User: The target is a DUF5615 domain-containing protein from Halobacteria, possibly just one domain of it: MRLLADENCRPAHVSALGSAGHDVKRVGALLEKGASDGAVLAAGRDTGRIVVTYDRKDFAGVTDHVGVFIADEGMAPRDVRRTVERVDRAYPSLDDVVEFLADWH

The starting design is a 93-residue minibinder: QLVAIVRRLYGSPEALERLLREHGPRVRVVKETPDGPVELRAPRRIAASVLQEAEKVRRVRSGGKVYVRVIARIDGFLAVALIPEADLEAVRQ

In silico complex, binder last:
Amino acid sequence: MRLLADENCRPAHVSALGSAGHDVKRVGALLEKGASDGAVLAAGRDTGRIVVTYDRKDFAGVTDHVGVFIADEGMAPRDVRRTVERVDRAYPSLDDVVEFLADWH
Amino acid sequence: QLVAIVRRLYGSPEALERLLREHGPRVRVVKETPDGPVELRAPRRIAASVLQEAEKVRRVRSGGKVYVRVIARIDGFLAVALIPEADLEAVRQ
């Protein structure tokens, strides 16, 4: 799975996803610091990457993307990995999907 | 809330039977097992249990369509159902 981790994503969460074999990039590798939520979504769309973020308020209603996973900062890294994989298996398409990973563990 | 709506609409055996009869092939249930996920298309007893034991219910979009996503724990495993929103509107009538 190709993922784009928001700047605030814990290194432990990013590392757990990378160790599971997912292709994870951080927003800072693609965009300047302080990039808007719209720029993050566009970068995810343009690179075919599912956005991973902790920000419920700004991402809960967004459309026109290849997926958004909203995690809780306090989730164990193993649970972030497990829930991402559960969501991927459950949906026929992740296009426009905004999912709340904490619901899945 | 959606949990209360789902349980109210499908809390009766008759309403649940109608949904499963009319839309069972479109209700997807995935059961997580130690050996991986198992897709449980149209087993009425399993789909009914997910709807009756719903823990997390949200309206979600996927591929331009809107679903009610239901998550429940069944026999210690996580089960997920995606119910097209149109199916819920049909049952309300």
């Amino acid at each position: 799975m190709r993922l784009l981790a928001d700047e605030n994503c814990r290194p432990a969460h990013v590392s757990a996803l990378g160790s599971a074999g997912h292709d994870v990039k951080r927003v800072g590798a693609l965009l300047e610091k302080g990039a808007s939520d719209g720029a993050v979504l566009a970068a995810g769309r343009d690179t075919g990457r599912i956005v991973v973020t902790y920000d419920r308020k700004d991402f809960a209603g967004v459309t026109d993307h290849v997926g958004v996973f909203i995690a809780d900062e306090g989730m164990a890294p193993r649970d972030v990995r497990r829930t991402v994989e559960r969501v991927d298996r459950a949906y026929p398409s992740l296009d426009d999907v905004v999912e709340f990973l904490a619901d899945w563990h | 809330q959606l949990v209360a709506i789902v349980r109210r609409l499908y809390g009766s055996p008759e309403a649940l039977e109608r949904l499963l009869r009319e839309h069972g092939p479109r209700v997807r249930v995935v059961k997580e097992t130690p050996d991986g996920p198992v897709e449980l298309r149209a087993p009425r007893r399993i789909a009914a249990s997910v709807l009756q034991e719903a823990e997390k219910v949200r309206r979600v979009r996927s591929g331009g369509k809107v679903y009610v996503r239901v998550i429940a724990r069944i026999d210690g495993f996580l089960a997920v159902a995606l119910i097209p929103e149109a199916d819920l509107e049909a049952v309300r009538q």

How does it sit on the target?

Expert: Every structure and binding effect here is computed, not measured. The binder lays its beta strands against the target's C-terminal region. Binder I71, L78 and V80 gather around target W104, while binder V60 and L82 rest on target Y91. Binder R58 and R69 form salt bridges to target D103, with R69 also reaching target E99. Binder S62 and G63 hydrogen-bond to the backbone of a target loop, at S93 and D95 respectively, and binder E32 and P37 lean on the target helix carrying R86 and R89.

This design is the first reference. Each round mutates the reference, and a variant that ranks better replaces it.

User: What does R7K do?

Expert: Computed binding stays about level, so the mutation is not kept. Neither arginine nor lysine at this spot in the binder's first helix holds a contact with the target. Binder R69 stops touching target W104, at no apparent cost.

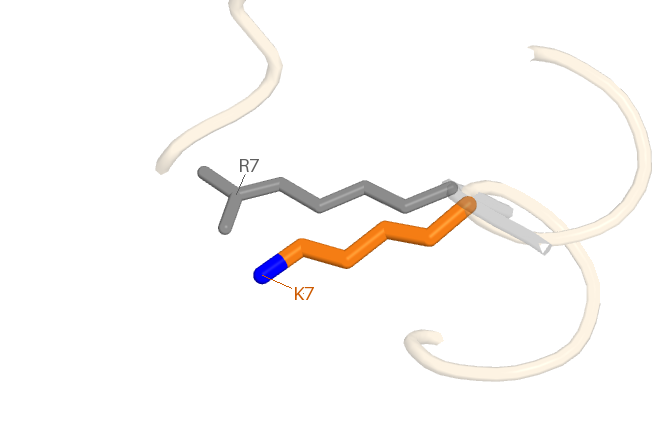
R7K, with no target residue near enough to draw; close-ups show old side chains in gray, new ones in orange and target residues in blue. The close-ups each come from a single predicted structure, whose polar contacts are dashed; the text follows the consensus of the predictions, so the two can differ.

User: And S62D?

Expert: It ranks worse. On binder strand 3, serine touches target Y91 and bonds to the S93 backbone, whereas aspartate only rests against target V97. Binder G63 also loses its hydrogen bond. Aspartate lacks serine's donor group, and its charge probably suits a loop bearing target D95 and D96 poorly.

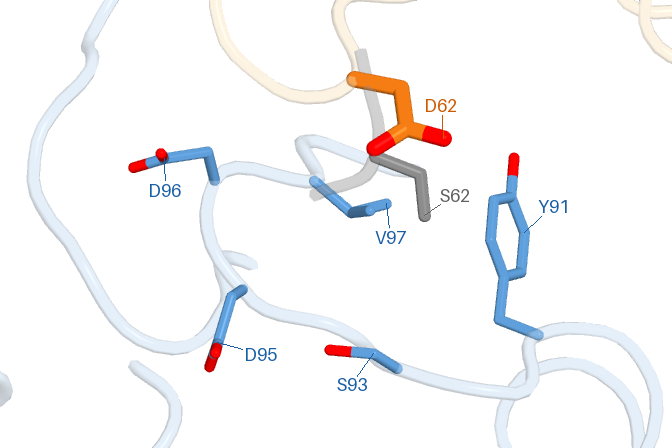
S62D beside target Y91, S93, D95, D96 and V97.

User: What about V60K, S62K, G63Y and I71M together?

Expert: Computed binding drops sharply. The original residues engage target Y91, S93, D95, D103 and W104, but the variant cannot be placed reliably, so no single mutation can be blamed.

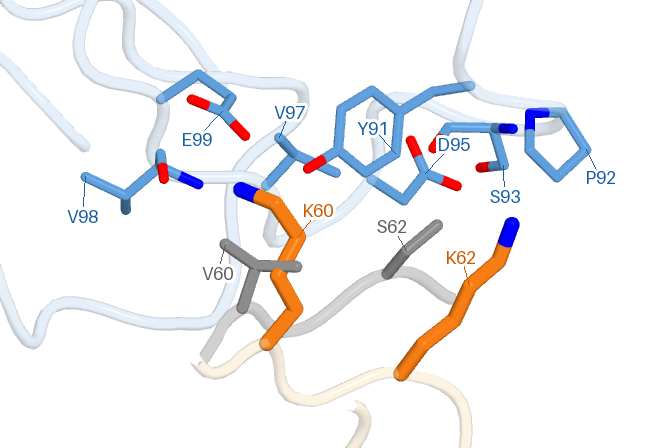
S62K and V60K laid onto the earlier pose, near target Y91, S93, D95 and V97.

User: How do R28F, R61L, G63M and R69N fare?

Expert: They rank far worse, with no dependable bound arrangement. In the reference, binder R28 grazes the target near A90, R61 touches target D96 and G63 bonds to target D95. Removing the charge behind binder R69's salt bridges is a plausible cause, though it is not isolated.

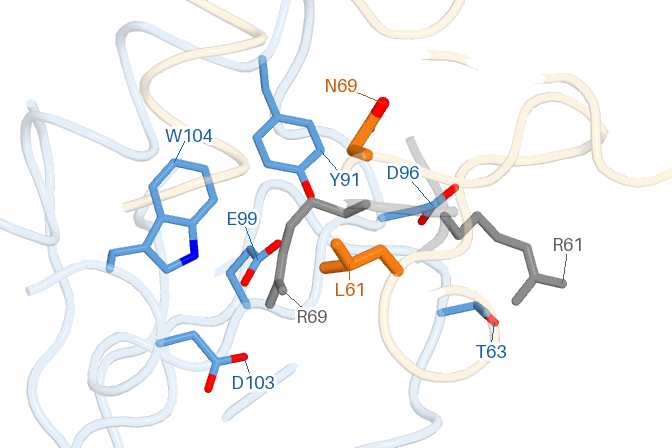
R69N and R61L laid onto the earlier pose, near target D96, E99, D103 and W104.

User: And H23K, R41E, S49P and S62A?

Expert: The ranking hardly moves, and the reference stays. The first three positions make no lasting target contact before or after. Alanine gives up serine's hydrogen bond to target S93, while binder P37 gains a backbone hydrogen bond to target R89. Either serine's bond is dispensable or gains elsewhere offset it.

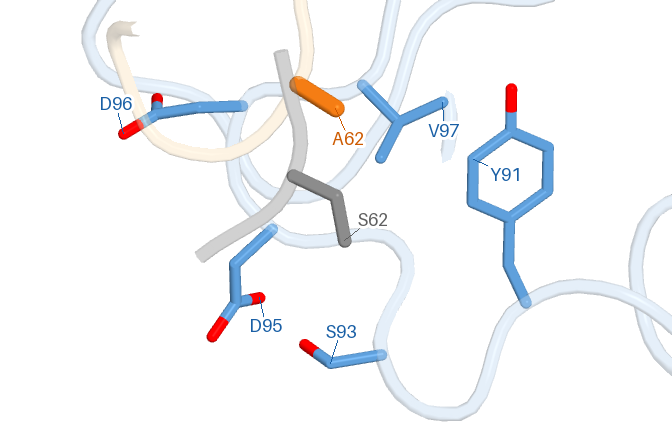
S62A with target Y91, S93, D95, D96 and V97.

User: What comes of E39T, I46V, E53R and S62N?

Expert: Computed binding goes up, and all four mutations enter the new reference. On binder strand 2, T39 settles against target R89 and A90, where glutamate had no stable contact. Binder N62 trades contact with target Y91 for V97 and bonds to the backbone of both S93 and D95, although binder G63 loses its bond. An uncharged amide that can donate and accept hydrogen bonds seems well suited to this loop. Binder positions 46 and 53 stay off the interface, making T39 and N62 the likelier contributors, but this round cannot separate them.

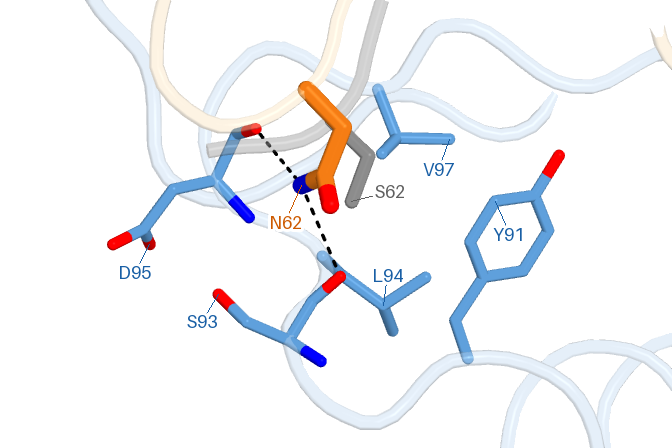
S62N against target Y91, S93, L94, D95 and V97.

User: What about K56M, V60M, R61V and I71V?

Expert: That variant ranks much worse. Binder M56 still touches target D103, and V61 meets target D96, which arginine only brushed. However, binder position 60 leaves target Y91 and V97 for E99, and the shorter V71 loses target W104 and scarcely reaches D103. Poorer cover of both aromatic rings may explain the fall.

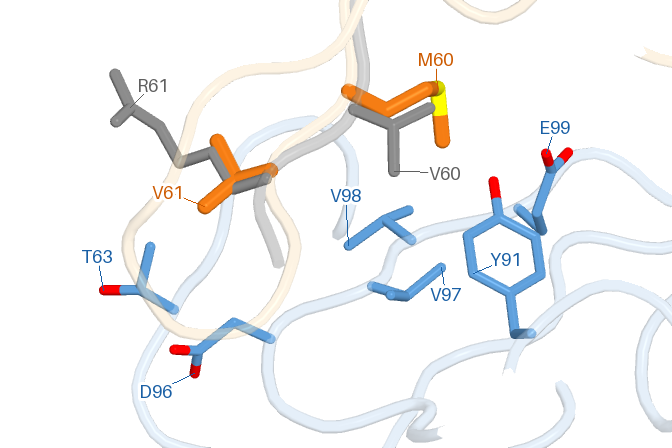
V60M and R61V among target Y91, D96, V97 and E99.

User: What happens with R58D alone?

Expert: Computed binding goes down steeply. From binder strand 3, arginine lies against target F100 and pairs with D103, despite sitting near target R56. Aspartate loses both interactions and puts a negative charge beside D103, which probably repels it.

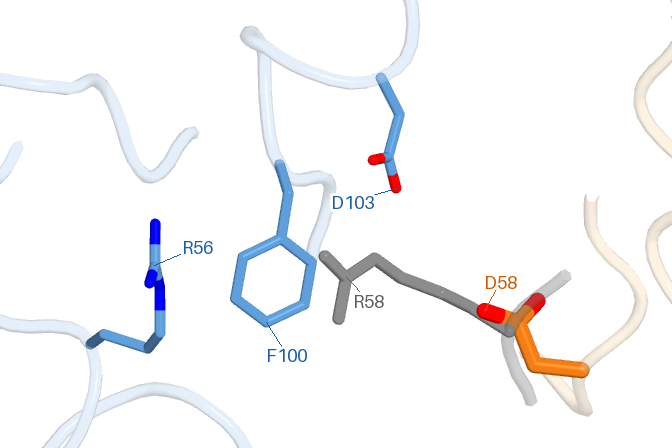
R58D with target R56, F100 and D103.

User: And R58K?

Expert: It ranks worse. Lysine keeps the contact with target F100 and bonds to the V98 backbone, but the salt bridge to D103 disappears. Since it costs less than aspartate, positive charge appears to help, with arginine's longer reach and broad guanidinium group fitting best.

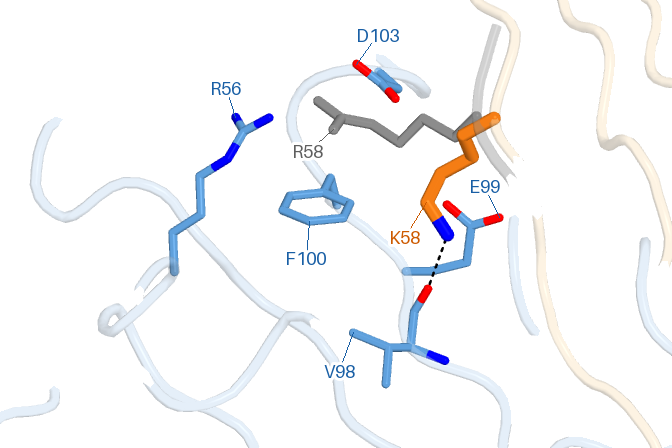
R58K near target R56, V98, F100 and D103.

User: How does I71Y do?

Expert: There is a large fall in computed binding. Isoleucine on binder strand 4 touches target D103 and W104, while tyrosine retains only W104. New hydrogen bonds from binder T39 and K56 do not compensate. The ring may be too bulky for this space.

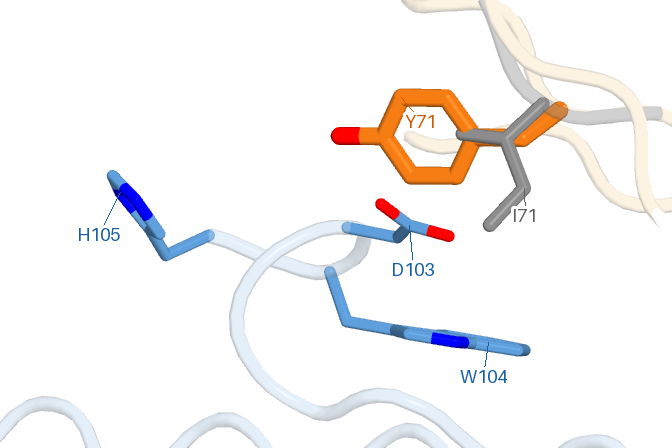
I71Y beside target D103, W104 and H105.

User: What about R61K?

Expert: It ranks about the same and is not carried forward. Either side chain on binder strand 3 merely skims target T63, D95, D96 and V97, and the charge is conserved.

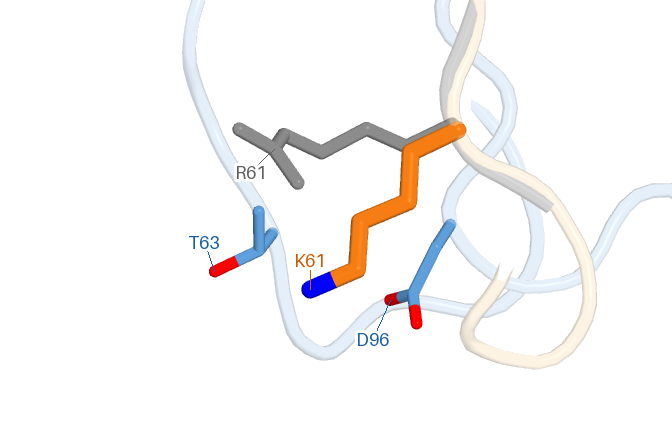
R61K with target T63 and D96.

User: And L78D?

Expert: This ranks far worse. Leucine on binder strand 5 presses against target W104, whereas aspartate loses that contact and only grazes target R86 and H105. The binder also sheds contacts along the target helix. A carboxylate is costly to shield from water, so it is probably a poor substitute beside the tryptophan ring.

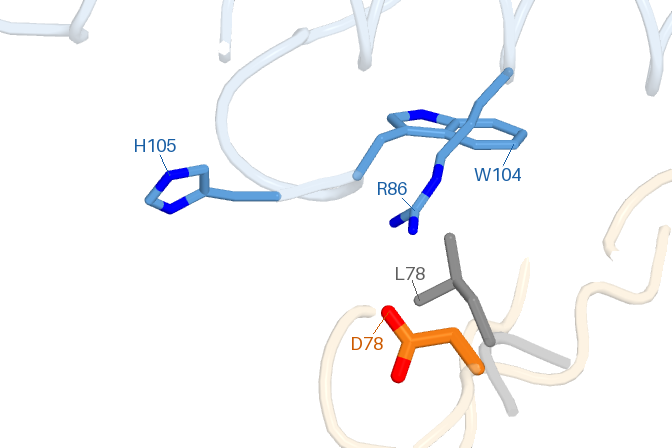
L78D near target R86, W104 and H105.

User: What do R58F, N62D, R69Y and I71M do together?

Expert: They send computed binding far down, leaving no trustworthy pose. Both binder arginines that pair with target D103 are gone, and the side chains meeting the target's S93 loop and W104 change too. Earlier rounds make binder positions 58 and 62 suspects, but their shares here are unknown.

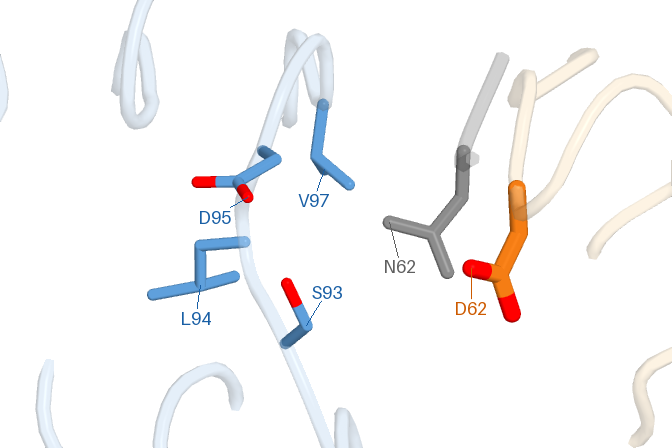
N62D laid onto the earlier pose, by target S93, L94, D95 and V97.

User: What about S49A?

Expert: It ranks better and becomes the reference, adding to the four mutations already kept. Neither serine nor alanine at this site in binder helix 3 has a steady target contact, so the contacts do not explain the gain. Alanine favors helices and might stabilize the fold, but that is tentative, since the earlier variant containing helix-breaking proline here ranks level with its own reference.

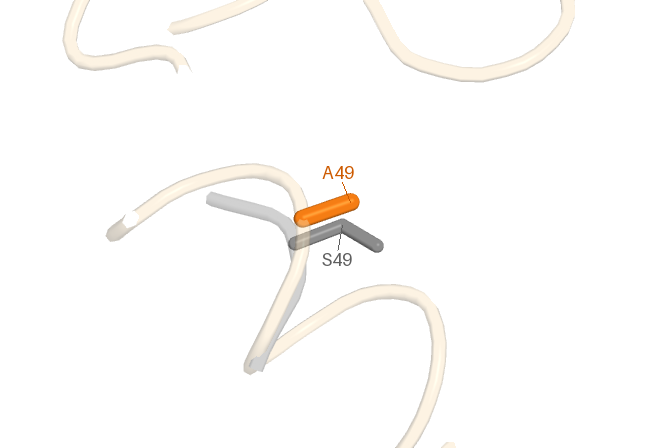
S49A, with no target residue close enough to draw.

User: How about E32F, D35R, T39I and L82K?

Expert: Computed binding falls a long way. In the current reference, binder E32 forms a salt bridge with target R86, which phenylalanine replaces with packing on R86 and W104. Binder I39 loses target A90 and hardly reaches R89, and the binder loop at position 35 loses its faint touch on R89. Binder K82 still meets target Y91 but brings a charge to a hydrophobic contact. Any of these could contribute.

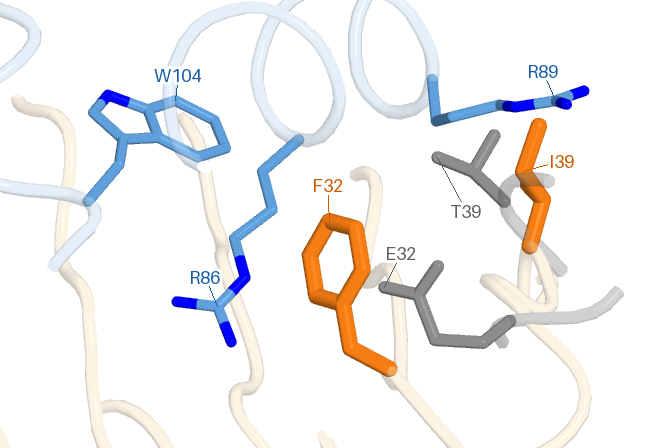
E32F and T39I with target R86, R89 and W104, the old binder laid onto the new pose.

User: And K56R, N62E, R69I and I71L?

Expert: The set ranks far worse, and its placement is too uncertain to read contacts from. In the reference, binder K56, R69 and I71 all meet target D103, while N62 bonds to the target loop. Losing R69's charge and adding an acid near that loop are reasonable, unproven explanations.

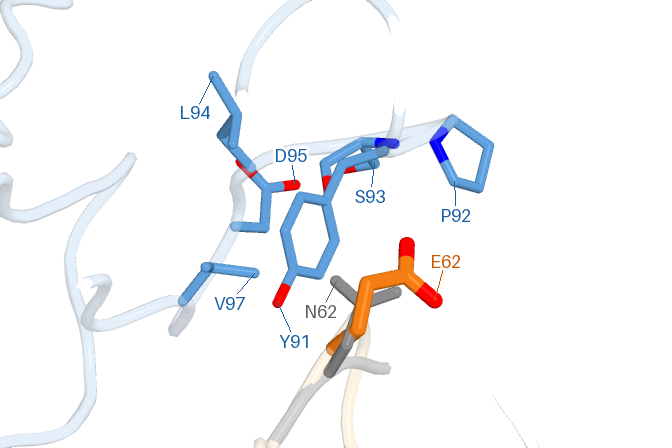
N62E near target Y91, S93, D95 and V97.

User: What about E32R, V38E, R69N and I71Y?

Expert: Computed binding again drops heavily, and no reliable complex emerges. The set removes the binder's salt-bridge partners for target R86, E99 and D103, and alters V38, which just brushes target R89. It also includes I71Y, very costly on its own, so the other mutations' effects are unclear.

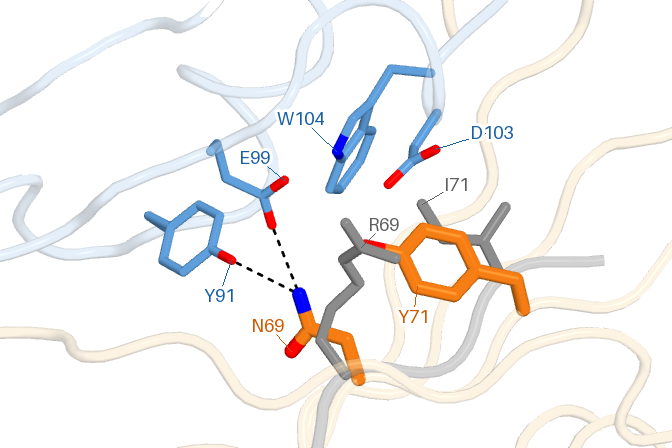
R69N and I71Y with target Y91, E99, D103 and W104.

User: How do R7L, V29L, T39E and N62S fare?

Expert: They rank much worse. Binder positions 7 and 29 remain off the interface, while the other two mutations restore starting residues. Binder E39 loses target R89 and A90. Binder S62 keeps the bond to target S93 and regains Y91, but lets go of D95 and V97. The returning bond from binder G63 to target D95 does not make up the difference.

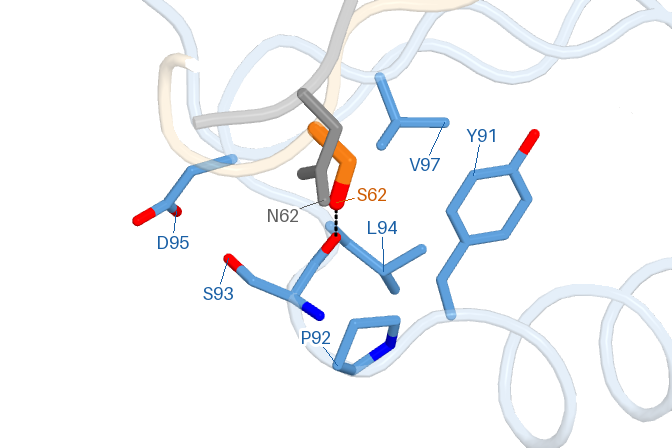
N62S beside target Y91, S93, D95 and V97.

User: And T39E by itself?

Expert: Computed binding goes down, so the reference stands. Threonine sits against target R89 and A90, while glutamate only skims R89 despite their opposite charges. Compact fit seems to matter more than charge here. The loss is smaller than in the previous round, suggesting that another mutation there, perhaps N62S, also hurts.

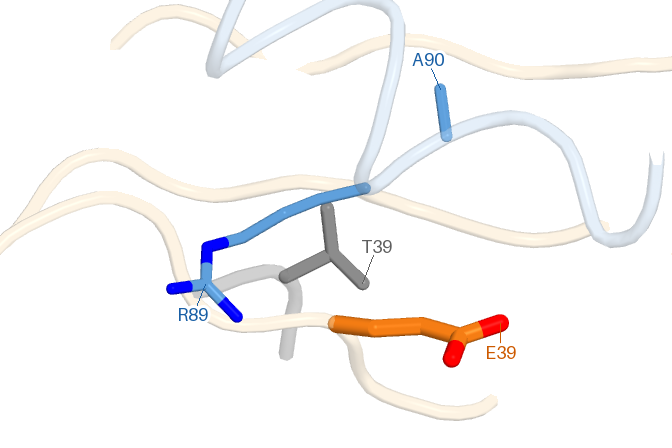
T39E with target R89 and A90.

User: Which design is best overall?

Expert: The one carrying E39T, I46V, S49A, E53R and S62N ranks far better than the start and has a confidently predicted interface. Its sequence is: QLVAIVRRLYGSPEALERLLREHGPRVRVVKETPDGPVTLRAPRRVAAAVLQRAEKVRRVRNGGKVYVRVIARIDGFLAVALIPEADLEAVRQ

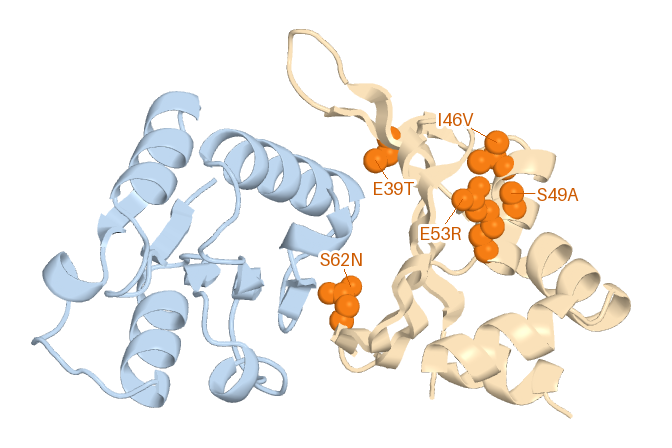
The whole final complex, with the target pale blue, the binder pale orange and side chains that differ from the start as orange spheres.

User: What does this target want from a binder?

Expert: The predictions favor a sheet that covers the target's aromatic residues with aliphatic side chains: binder I71, L78 and V80 on target W104, and binder V60 and L82 on target Y91. Beside these, they favor arginines at binder positions 58 and 69, both pairing with target D103 and the latter also with E99. Single mutations support R58, I71 and L78, while the case for the others rests on contacts or combined mutations.

Along the target helix, the predictions favor compact threonine at binder position 39 against target R89 and A90, with binder V30, E32 and P37 gathered around target R86. At the loop containing target S93 and D95, they favor a neutral hydrogen-bonding side chain such as asparagine at binder position 62. Away from the interface, they prefer alanine to serine at binder position 49.

They argue against acids at binder positions 39, 58, 62 and 78, against tyrosine at 71 or even lysine at 58, and against replacing several of the central contact residues at once.